Target: Rrf2 family transcriptional regulator from a Planctomycetota bacterium, sequence MLRLTRRSEYGLMALAYLASRPGEYCSVREIVEELKLPKRLLAEVLKDLSRAELLEATRGPGGGYRLTQPAERLALARVVEVLEGPVAMTDCMAHSCDLEASCIIQTGIGRVTRNIRNVLEGMTVAELLPAQPETPLAV
Binder: the starting minibinder, a bundle of three helices, sequence PSLEERRREMERLIEEMERLLEEAEKKYGKEEIRAMSIAAKVFIMVFKIHVKRPSRRLLRKARLVAKYLREALQ

No laboratory measurements lie behind what follows: the structures and the binding outcomes are all computed predictions.

## Step 1: Glu31→Phe and Glu32→Asp

Both mutations sit at the start of the binder's helix 2. In the starting design, which is the first current lead, Glu31 has no lasting contact with the target, and Glu32 only grazes the target's Ile109.

Computed for Glu31→Phe with Glu32→Asp: about the same binding to the target. The current lead stays as it was. Phe31 still finds nothing to hold, and Asp32 remains at the edge of Ile109, though the neighbouring binder residue Ile33 now rests against Ile109. Asp keeps the negative charge of Glu, and Phe31 appears to sit too far out to matter.

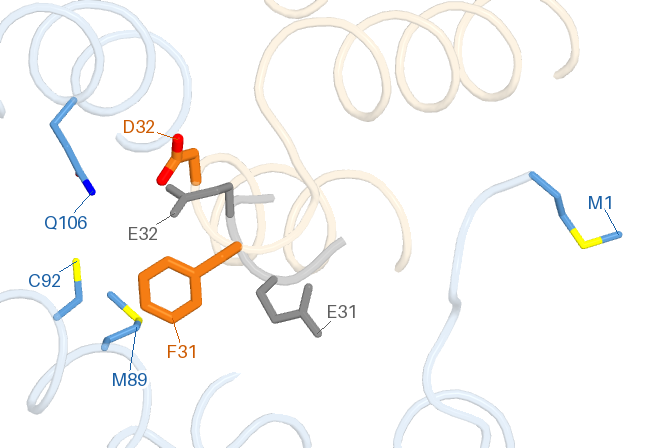
Glu31→Phe and Glu32→Asp, with the old side chains in gray, the new ones in orange and the target's Met1, Met89, Cys92 and Gln106 in blue. Only one of the repeated predictions is pictured each time, with dashes for its possible hydrogen bonds; the text follows the consensus of the predictions, so the two can differ.

## Step 2: Lys61→Ala and Leu64→His

These two lie on helix 3 of the binder. Lys61 hydrogen-bonds to the backbone of the target's Val119 and lies along Val119 and Met123. Leu64 also leans on Val119.

Against the target, this pair is predicted to make for a worse binder, so neither mutation is kept. Ala61 and His64 are both left with only a glancing touch on Val119. A likely reason is lost reach and lost greasy surface: Ala is short, and His is more polar than Leu. The pair cannot say which change costs more.

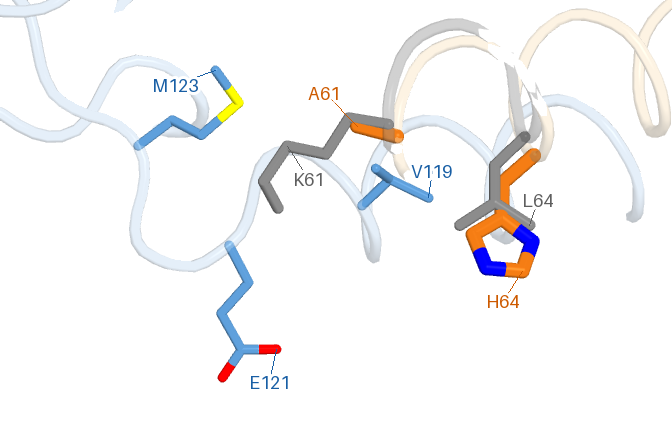
Lys61→Ala and Leu64→His beside the target's Val119, Glu121 and Met123.

## Step 3: Glu32→Arg and Met45→Phe

Glu32 returns, this time with its charge reversed. Met45, in the middle of helix 2, nestles against the target's Leu12 and Leu128.

Scoring Glu32→Arg with Met45→Phe suggests better binding to the target, and the pair becomes the current lead. Phe45 keeps Leu12 and Leu128 and adds Met13, while Arg32 still only brushes Ile109. Elsewhere, the binder's Arg34 forms a salt bridge with the target's Glu84, and Lys41 reaches Leu2; Lys61 loses its hydrogen bond to Val119. The broad aromatic ring of Phe45 may suit this greasy patch, but the gain belongs to the pair.

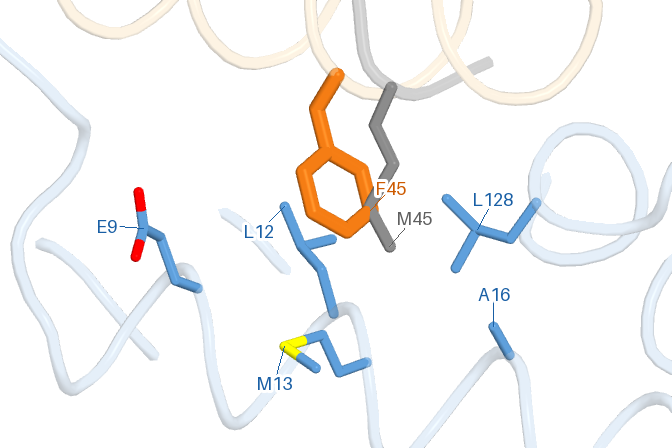
Met45→Phe among the target's Glu9, Leu12, Met13, Ala16 and Leu128.

## Step 4: Lys48→Glu and Ile49→Phe

Both positions are in the second half of helix 2. Lys48 has no lasting contact with the target, while Ile49 presses on the target's Leu128 and Pro130.

After this pair of mutations, the binder is predicted to hold on to the target about as tightly as the current lead does, and the lead is unchanged. Glu48 forms a salt bridge with the target's Arg3, and Phe49 trades Pro130 for Leu129. Against that, Arg34 loses its salt bridge with Glu84, and His50 loses its hydrogen bond to the backbone of Leu129. The new charge pairing may simply be offset by these losses.

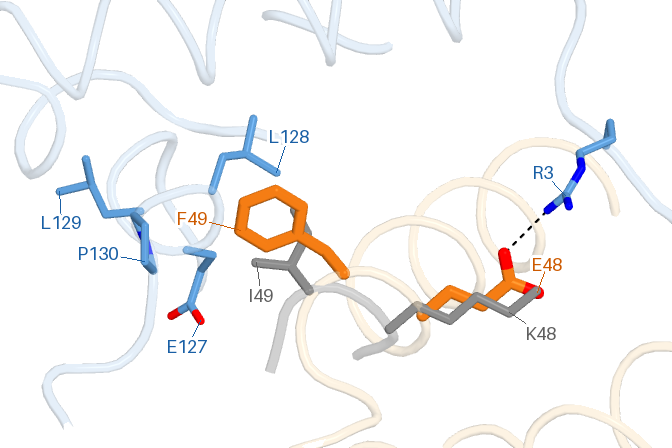
Ile49→Phe and Lys48→Glu near the target's Arg3, Glu127, Leu128, Leu129 and Pro130.

## Step 5: Lys30→Ala and Phe45→Tyr

Lys30, near the start of helix 2, makes no lasting contact. Phe45, part of the current lead, sits against the target's Leu12, Met13 and Leu128.

Annotation for Lys30→Ala with Phe45→Tyr: probably a neutral change, by prediction. The lead keeps Lys30 and Phe45. Tyr45 holds Leu12 and Leu128, gives up Met13 and meets Leu4. Tyr is Phe with a hydroxyl added, and this site seems to put up with that extra polar group.

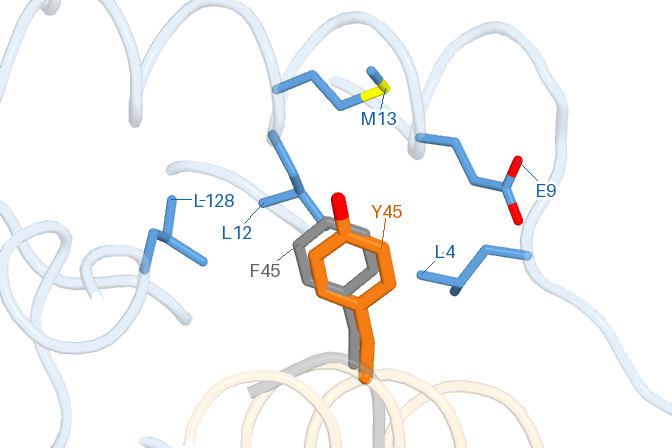
Phe45→Tyr among the target's Leu4, Glu9, Leu12, Met13 and Leu128.

## Step 6: Arg53→Lys and Leu69→Phe

Arg53 lies in the loop between helices 2 and 3 and only skims the target's Ala131. Leu69, on helix 3, rests against the target's Ile116.

Computed for Arg53→Lys with Leu69→Phe: weaker binding to the target. The current lead stands. Lys53 keeps the positive charge and the same slight touch, and Phe69 still meets Ile116. Contacts shift elsewhere, though: the binder's Met36 leaves Ile109, Ala39 leaves Ile116 and Phe45 leaves Met13. The bulkier ring at 69 may disturb the fit around it, although the contacts do not prove this.

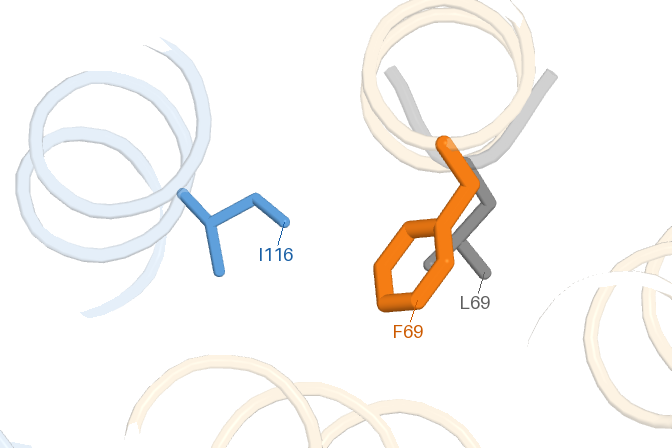
Leu69→Phe against the target's Ile116.

## Step 7: Lys41→Trp and His50→Met

Lys41, on helix 2, hydrogen-bonds to the backbone of the target's Leu2 and Arg3 and lies along Leu2, Arg3 and Leu4. His50, near the end of the same helix, hydrogen-bonds to the backbone of Glu127, Leu129 and Ala131 and covers Pro130.

Against the target, this pair is predicted to make for a worse binder, and both original residues stay. Trp41 keeps a hydrogen bond to the backbone of Leu2 but loses the one to Arg3. Met50 settles on Leu128, Leu129 and Pro130 without any hydrogen bond. Polar links to the target's backbone are exchanged for greasy contact, which may not repay their loss here.

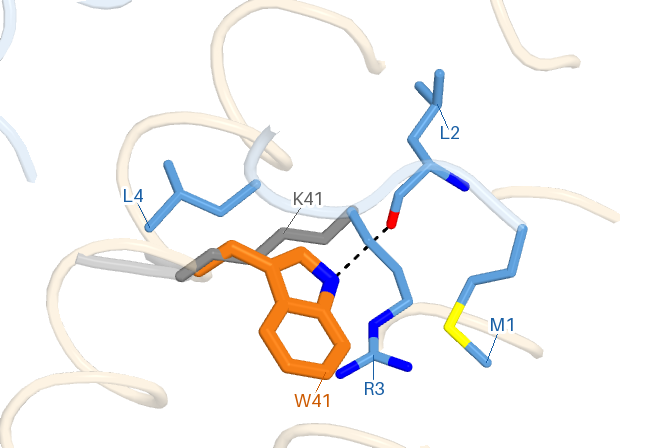
Lys41→Trp at the target's Met1, Leu2, Arg3 and Leu4.

## Step 8: Phe43→Val and Lys61→Asn

Phe43, on helix 2, spreads over the target's Ile116, Val119, Leu120 and Met123. Lys61, on helix 3, now touches Val119 and Met123.

Scoring Phe43→Val with Lys61→Asn suggests better binding to the target, so both are carried forward in a new current lead. Val43 touches only Leu120 and Met123, and Asn61 only Val119. Small contacts appear elsewhere, such as the binder's Met36 on Thr113 and Ile33 on Ile109. The two sites themselves lose contacts, so the contacts do not explain the gain; a smaller side chain may relieve crowding.

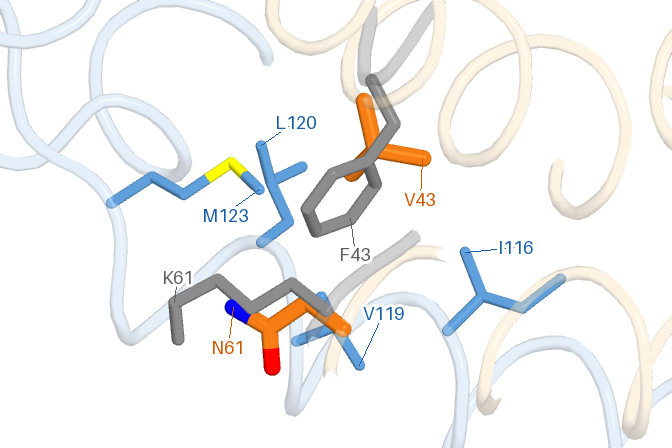
Phe43→Val and Lys61→Asn around the target's Ile116, Val119, Leu120 and Met123.

## Step 9: Met36→Phe and Ile38→Thr

Both residues are in the first half of helix 2. Met36 sits against the target's Val112 and Thr113, and Ile38 against Glu84.

After these mutations, the binder is predicted to hold on to the target more loosely than the current lead does, and the lead does not change. Phe36 keeps both its contacts and adds Ile116, while Thr38 still touches Glu84. More contact therefore does not mean a better prediction. A rigid ring may fit less easily than flexible Met, and Thr offers less greasy surface than Ile.

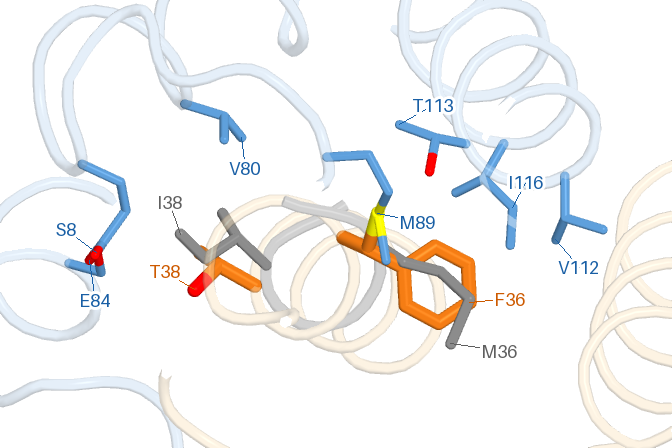
Met36→Phe and Ile38→Thr near the target's Ser8, Val80, Glu84, Met89, Val112, Thr113 and Ile116.

## Step 10: Met36→Phe and Phe47→Tyr

Met36→Phe comes back with a different partner. Met36 still touches the target's Val112 and Thr113, and Phe47, further along helix 2, touches Met123.

Annotation for Met36→Phe with Phe47→Tyr: probably a worse binder, by prediction. The current lead is kept. Phe36 now reaches Ile109, Val112, Thr113 and Ile116, and Tyr47 stays on Met123, while the binder's Asn61 loses Val119. Phe36 is common to two weaker pairs, which makes its stiff bulk a suspect, though neither pair isolates it.

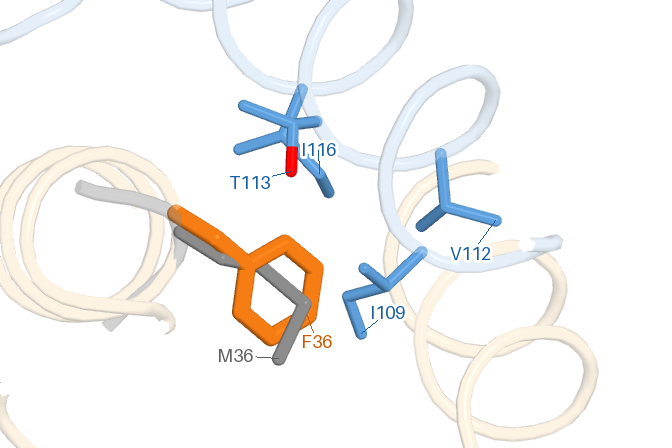
Met36→Phe with the target's Ile109, Val112, Thr113 and Ile116.

## Step 11: Ala35→Phe and Leu69→Asp

Ala35, on helix 2, lightly meets the target's Ala88 and Thr113. Leu69, on helix 3, rests on Ile116.

Computed for Ala35→Phe with Leu69→Asp: far weaker binding to the target. The lead keeps Ala35 and Leu69. Phe35 gathers many new neighbours, among them Met89, Cys92 and Met93, while Asp69 hardly reaches Ile116. A negative charge facing a greasy residue is a poor match, and a large ring where Ala sat may force the surfaces apart; the pair does not divide the blame.

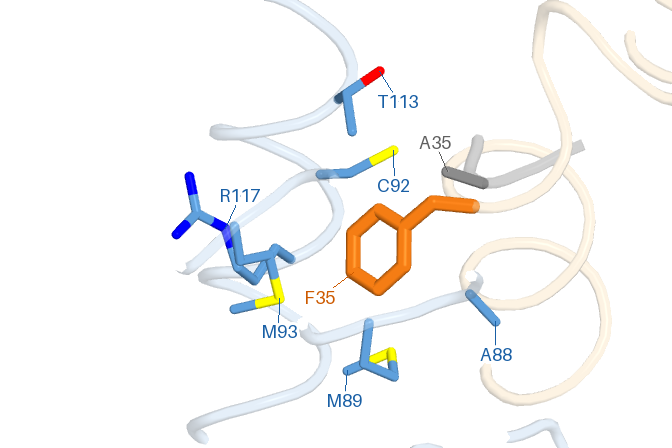
Ala35→Phe among the target's Ala88, Met89, Cys92, Met93, Thr113 and Arg117.

## Step 12: Met36→Gln and Ala39→Phe

Met36 is varied again, now to a polar residue, while it touches the target's Val112 and Thr113. Ala39, one helical turn further on, lightly meets Ile116 and Arg117.

Against the target, this pair is predicted to make for a worse binder, and it is not adopted. Gln36 hydrogen-bonds to Thr113 and touches Ile109 but leaves Val112. Phe39 spreads across Val80, Ala88, Met89, Thr113, Ile116, Arg117 and Leu120. Once more, broad new contact comes with a weaker prediction, perhaps because Phe needs more room than Ala was using.

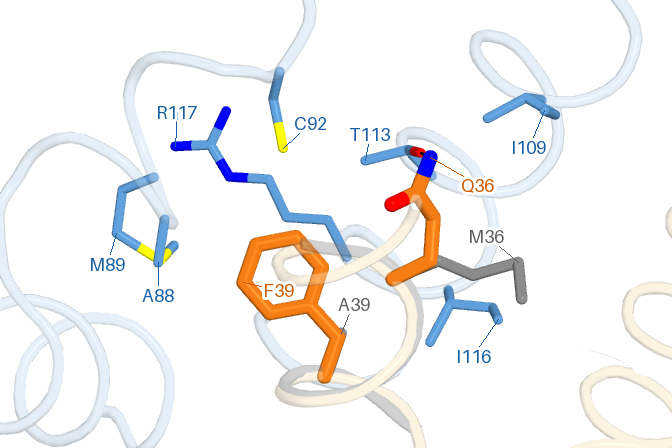
Ala39→Phe and Met36→Gln near the target's Ala88, Met89, Cys92, Ile109, Thr113, Ile116 and Arg117.

## Step 13: Glu25→Gly and Ile49→Tyr

Glu25, on helix 1, just reaches the target's Leu2. Ile49, on helix 2, covers Leu128 and Pro130.

Scoring Glu25→Gly with Ile49→Tyr suggests poorer binding to the target, and the lead remains in place. Gly25 touches nothing, and Tyr49 swaps Pro130 for Ala16. The binder's Arg34 also loses its salt bridge with Glu84. Gly makes a helix more flexible, which may contribute, but the separate effect of Tyr49 is unknown.

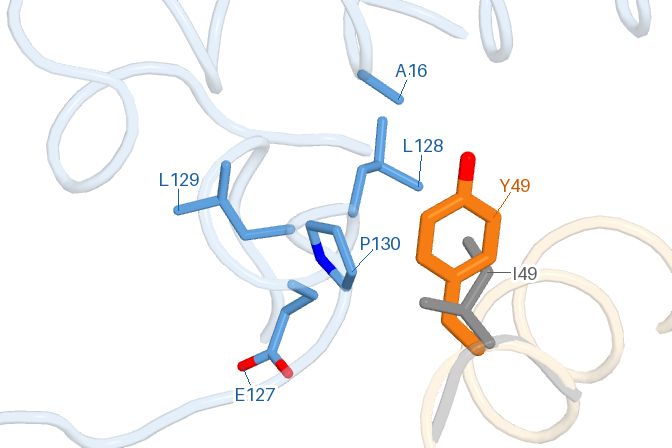
Ile49→Tyr beside the target's Ala16, Glu127, Leu128, Leu129 and Pro130.

## Step 14: Val43→Leu and Tyr68→Phe

Val43, part of the current lead, touches the target's Leu120 and Met123. Tyr68, on helix 3, lies on Asn115 and Ile116.

After this pair, the binder is predicted to hold on to the target about as tightly as the current lead does, and the lead stays the same. Leu43 adds Val119, and Phe68 keeps both of its contacts. Leu is as greasy as its site, and the hydroxyl of Tyr68 seems to be dispensable.

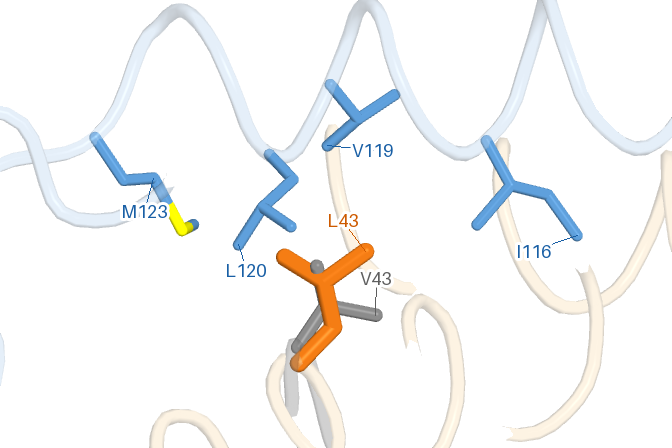
Val43→Leu with the target's Ile116, Val119, Leu120 and Met123.

## Step 15: Arg32→Glu and Phe45→Met

This pair puts back the starting residues at two positions of the current lead. Arg32 skims the target's Ile105, Gln106 and Ile109, and Phe45 rests on Leu4, Leu12 and Leu128.

Annotation for Arg32→Glu with Phe45→Met: probably a neutral change, by prediction. The lead keeps Arg32 and Phe45. Glu32 only brushes Gln106, and Met45 keeps Leu12 alone. The advantage these residues brought in step 3 does not reappear in this newer background, perhaps because Met is also greasy enough for the site.

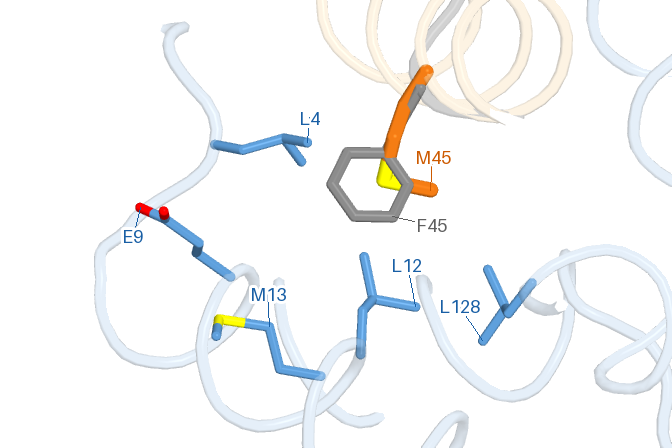
Phe45→Met among the target's Leu4, Glu9, Leu12, Met13 and Leu128.

## Step 16: Val42→Ile and Glu71→Asn

Val42, on helix 2, fits against the target's Leu4, Val80 and Leu120. Glu71, on helix 3, just meets Val112.

Computed for Val42→Ile with Glu71→Asn: about the same binding to the target. Neither mutation enters the lead. Ile42 keeps all three contacts and Asn71 its slight one, while Arg34 drops its salt bridge with Glu84. Ile is only slightly larger than Val and just as greasy, which fits the small effect.

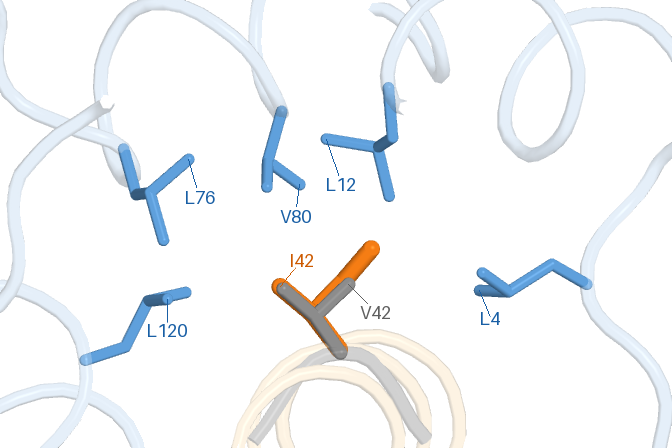
Val42→Ile with the target's Leu4, Leu12, Leu76, Val80 and Leu120.

## Step 17: Val46→Gly and Val65→Pro

Val46, on helix 2, touches the target's Met123. Val65, in the middle of helix 3, sits against Ile116 and Val119.

Against the target, this pair is predicted to make for a far worse binder, so the lead keeps both Val residues. Gly46 has only faint contacts, and Pro65 has none that last. Nearby, the binder's His50 leaves Pro130 and Asn61 leaves Val119. Pro disrupts helices and Gly loosens them, so the binder's own shape may suffer along with its contacts.

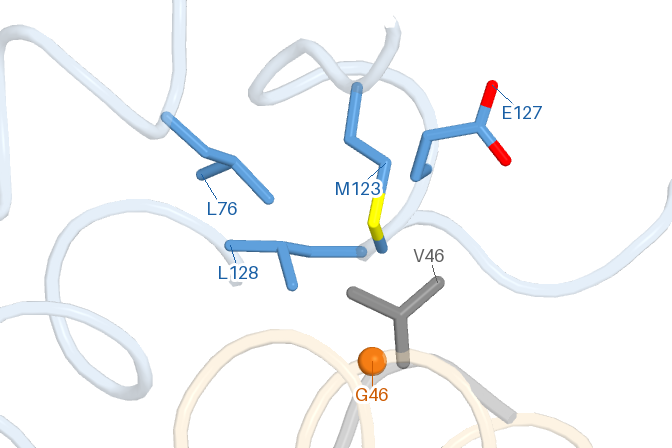
Val46→Gly near the target's Leu76, Met123, Glu127 and Leu128.

## Step 18: Val43→Ile and Ala72→Val

Val43 is still on the target's Leu120 and Met123. Ala72, near the end of helix 3, touches Val112.

Scoring Val43→Ile with Ala72→Val suggests essentially unchanged binding to the target, and the lead is not replaced. Ile43 adds Ile116 and Val119, and Val72 adds Ile109. Both sites accept a little more greasy bulk, yet the added contact brings no predicted benefit.

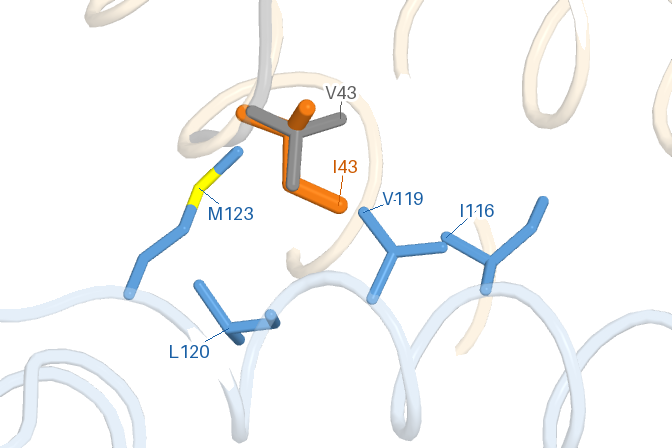
Val43→Ile with the target's Ile116, Val119, Leu120 and Met123.

## Step 19: His50→Val and Asn61→Ile

His50 hydrogen-bonds to the backbone of the target's Glu127 and Leu129 and covers Pro130. Asn61, from the current lead, rests on Val119.

After these mutations, the binder is predicted to hold on to the target about as tightly as the current lead does, and the lead keeps His50 and Asn61. Val50 loses the hydrogen bonds but touches Leu128, Leu129 and Pro130; Ile61 only grazes Val119. Greasy contact at 50 may make up for the lost polar links in this pair.

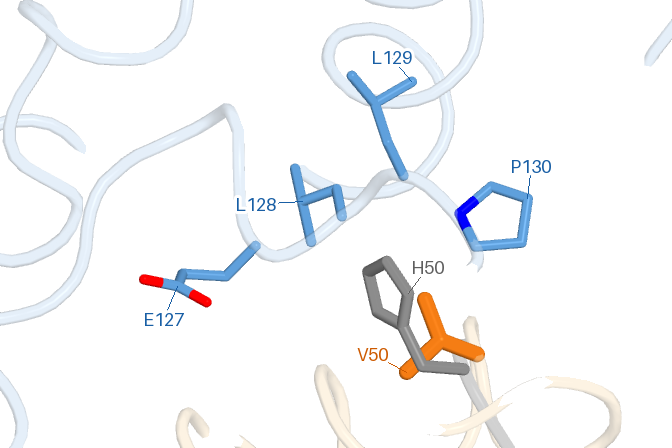
His50→Val near the target's Glu127, Leu128, Leu129 and Pro130, with the old binder laid onto the new pose.

## The final design

The best design overall is the lead set in step 8. It carries Glu32→Arg, Phe43→Val, Met45→Phe and Lys61→Asn, and is predicted to bind far better than the starting design.

Final binder sequence: PSLEERRREMERLIEEMERLLEEAEKKYGKERIRAMSIAAKVVIFVFKIHVKRPSRRLLRNARLVAKYLREALQ

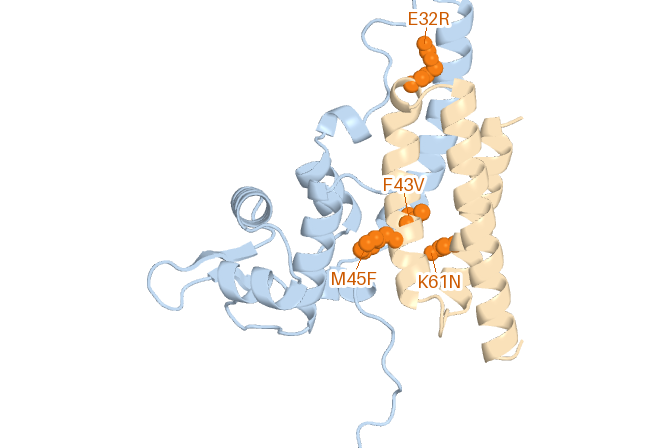
The whole final complex, with the target in pale blue, the binder in pale orange and the side chains that differ from the start as orange spheres.

## What this target wants from a binder

The predictions favor a greasy stripe along helix 2 of the binder. Position 42 suits Val or Ile, facing the target's Leu4, Val80 and Leu120. Position 43 suits Val, Leu or Ile against Leu120 and Met123. Position 45 works with Phe, Tyr or Met near Leu12, and position 49 keeps Ile over Leu128 and Pro130, with Phe tolerated in one pair.

Earlier on that helix, Met36 is best left alone: Phe and Gln there appear only in weaker pairs. Ala35 and Ala39 are best kept small, since Phe at either came with a weaker prediction despite many new contacts.

Helix 3 should offer Leu69 to the target's Ile116; both Phe and Asp there belong to weaker pairs. Val65 supports the same region, where Pro is a clear risk. Position 68 accepts Tyr or Phe, and position 72 Ala or Val.

Polar residues help mainly at the rim. Lys41 reaches the backbone near the target's Leu2 and Arg3, and is worth keeping. His50 hydrogen-bonds near Glu127 and Leu129, yet Val was tolerated there in one pair. Arg57 forms a salt bridge with Glu127 that was never tested. The salt bridge from Arg34 to Glu84 vanished in several neutral pairs, so its loss alone is no warning. Position 61 remains unsettled, because every change there came with a partner.

Avoid charge against Ile116, large rings in place of small residues, and Gly or Pro within the helices. Above all, do not count contacts as proof: several mutations that gained them were predicted to bind no better, or worse.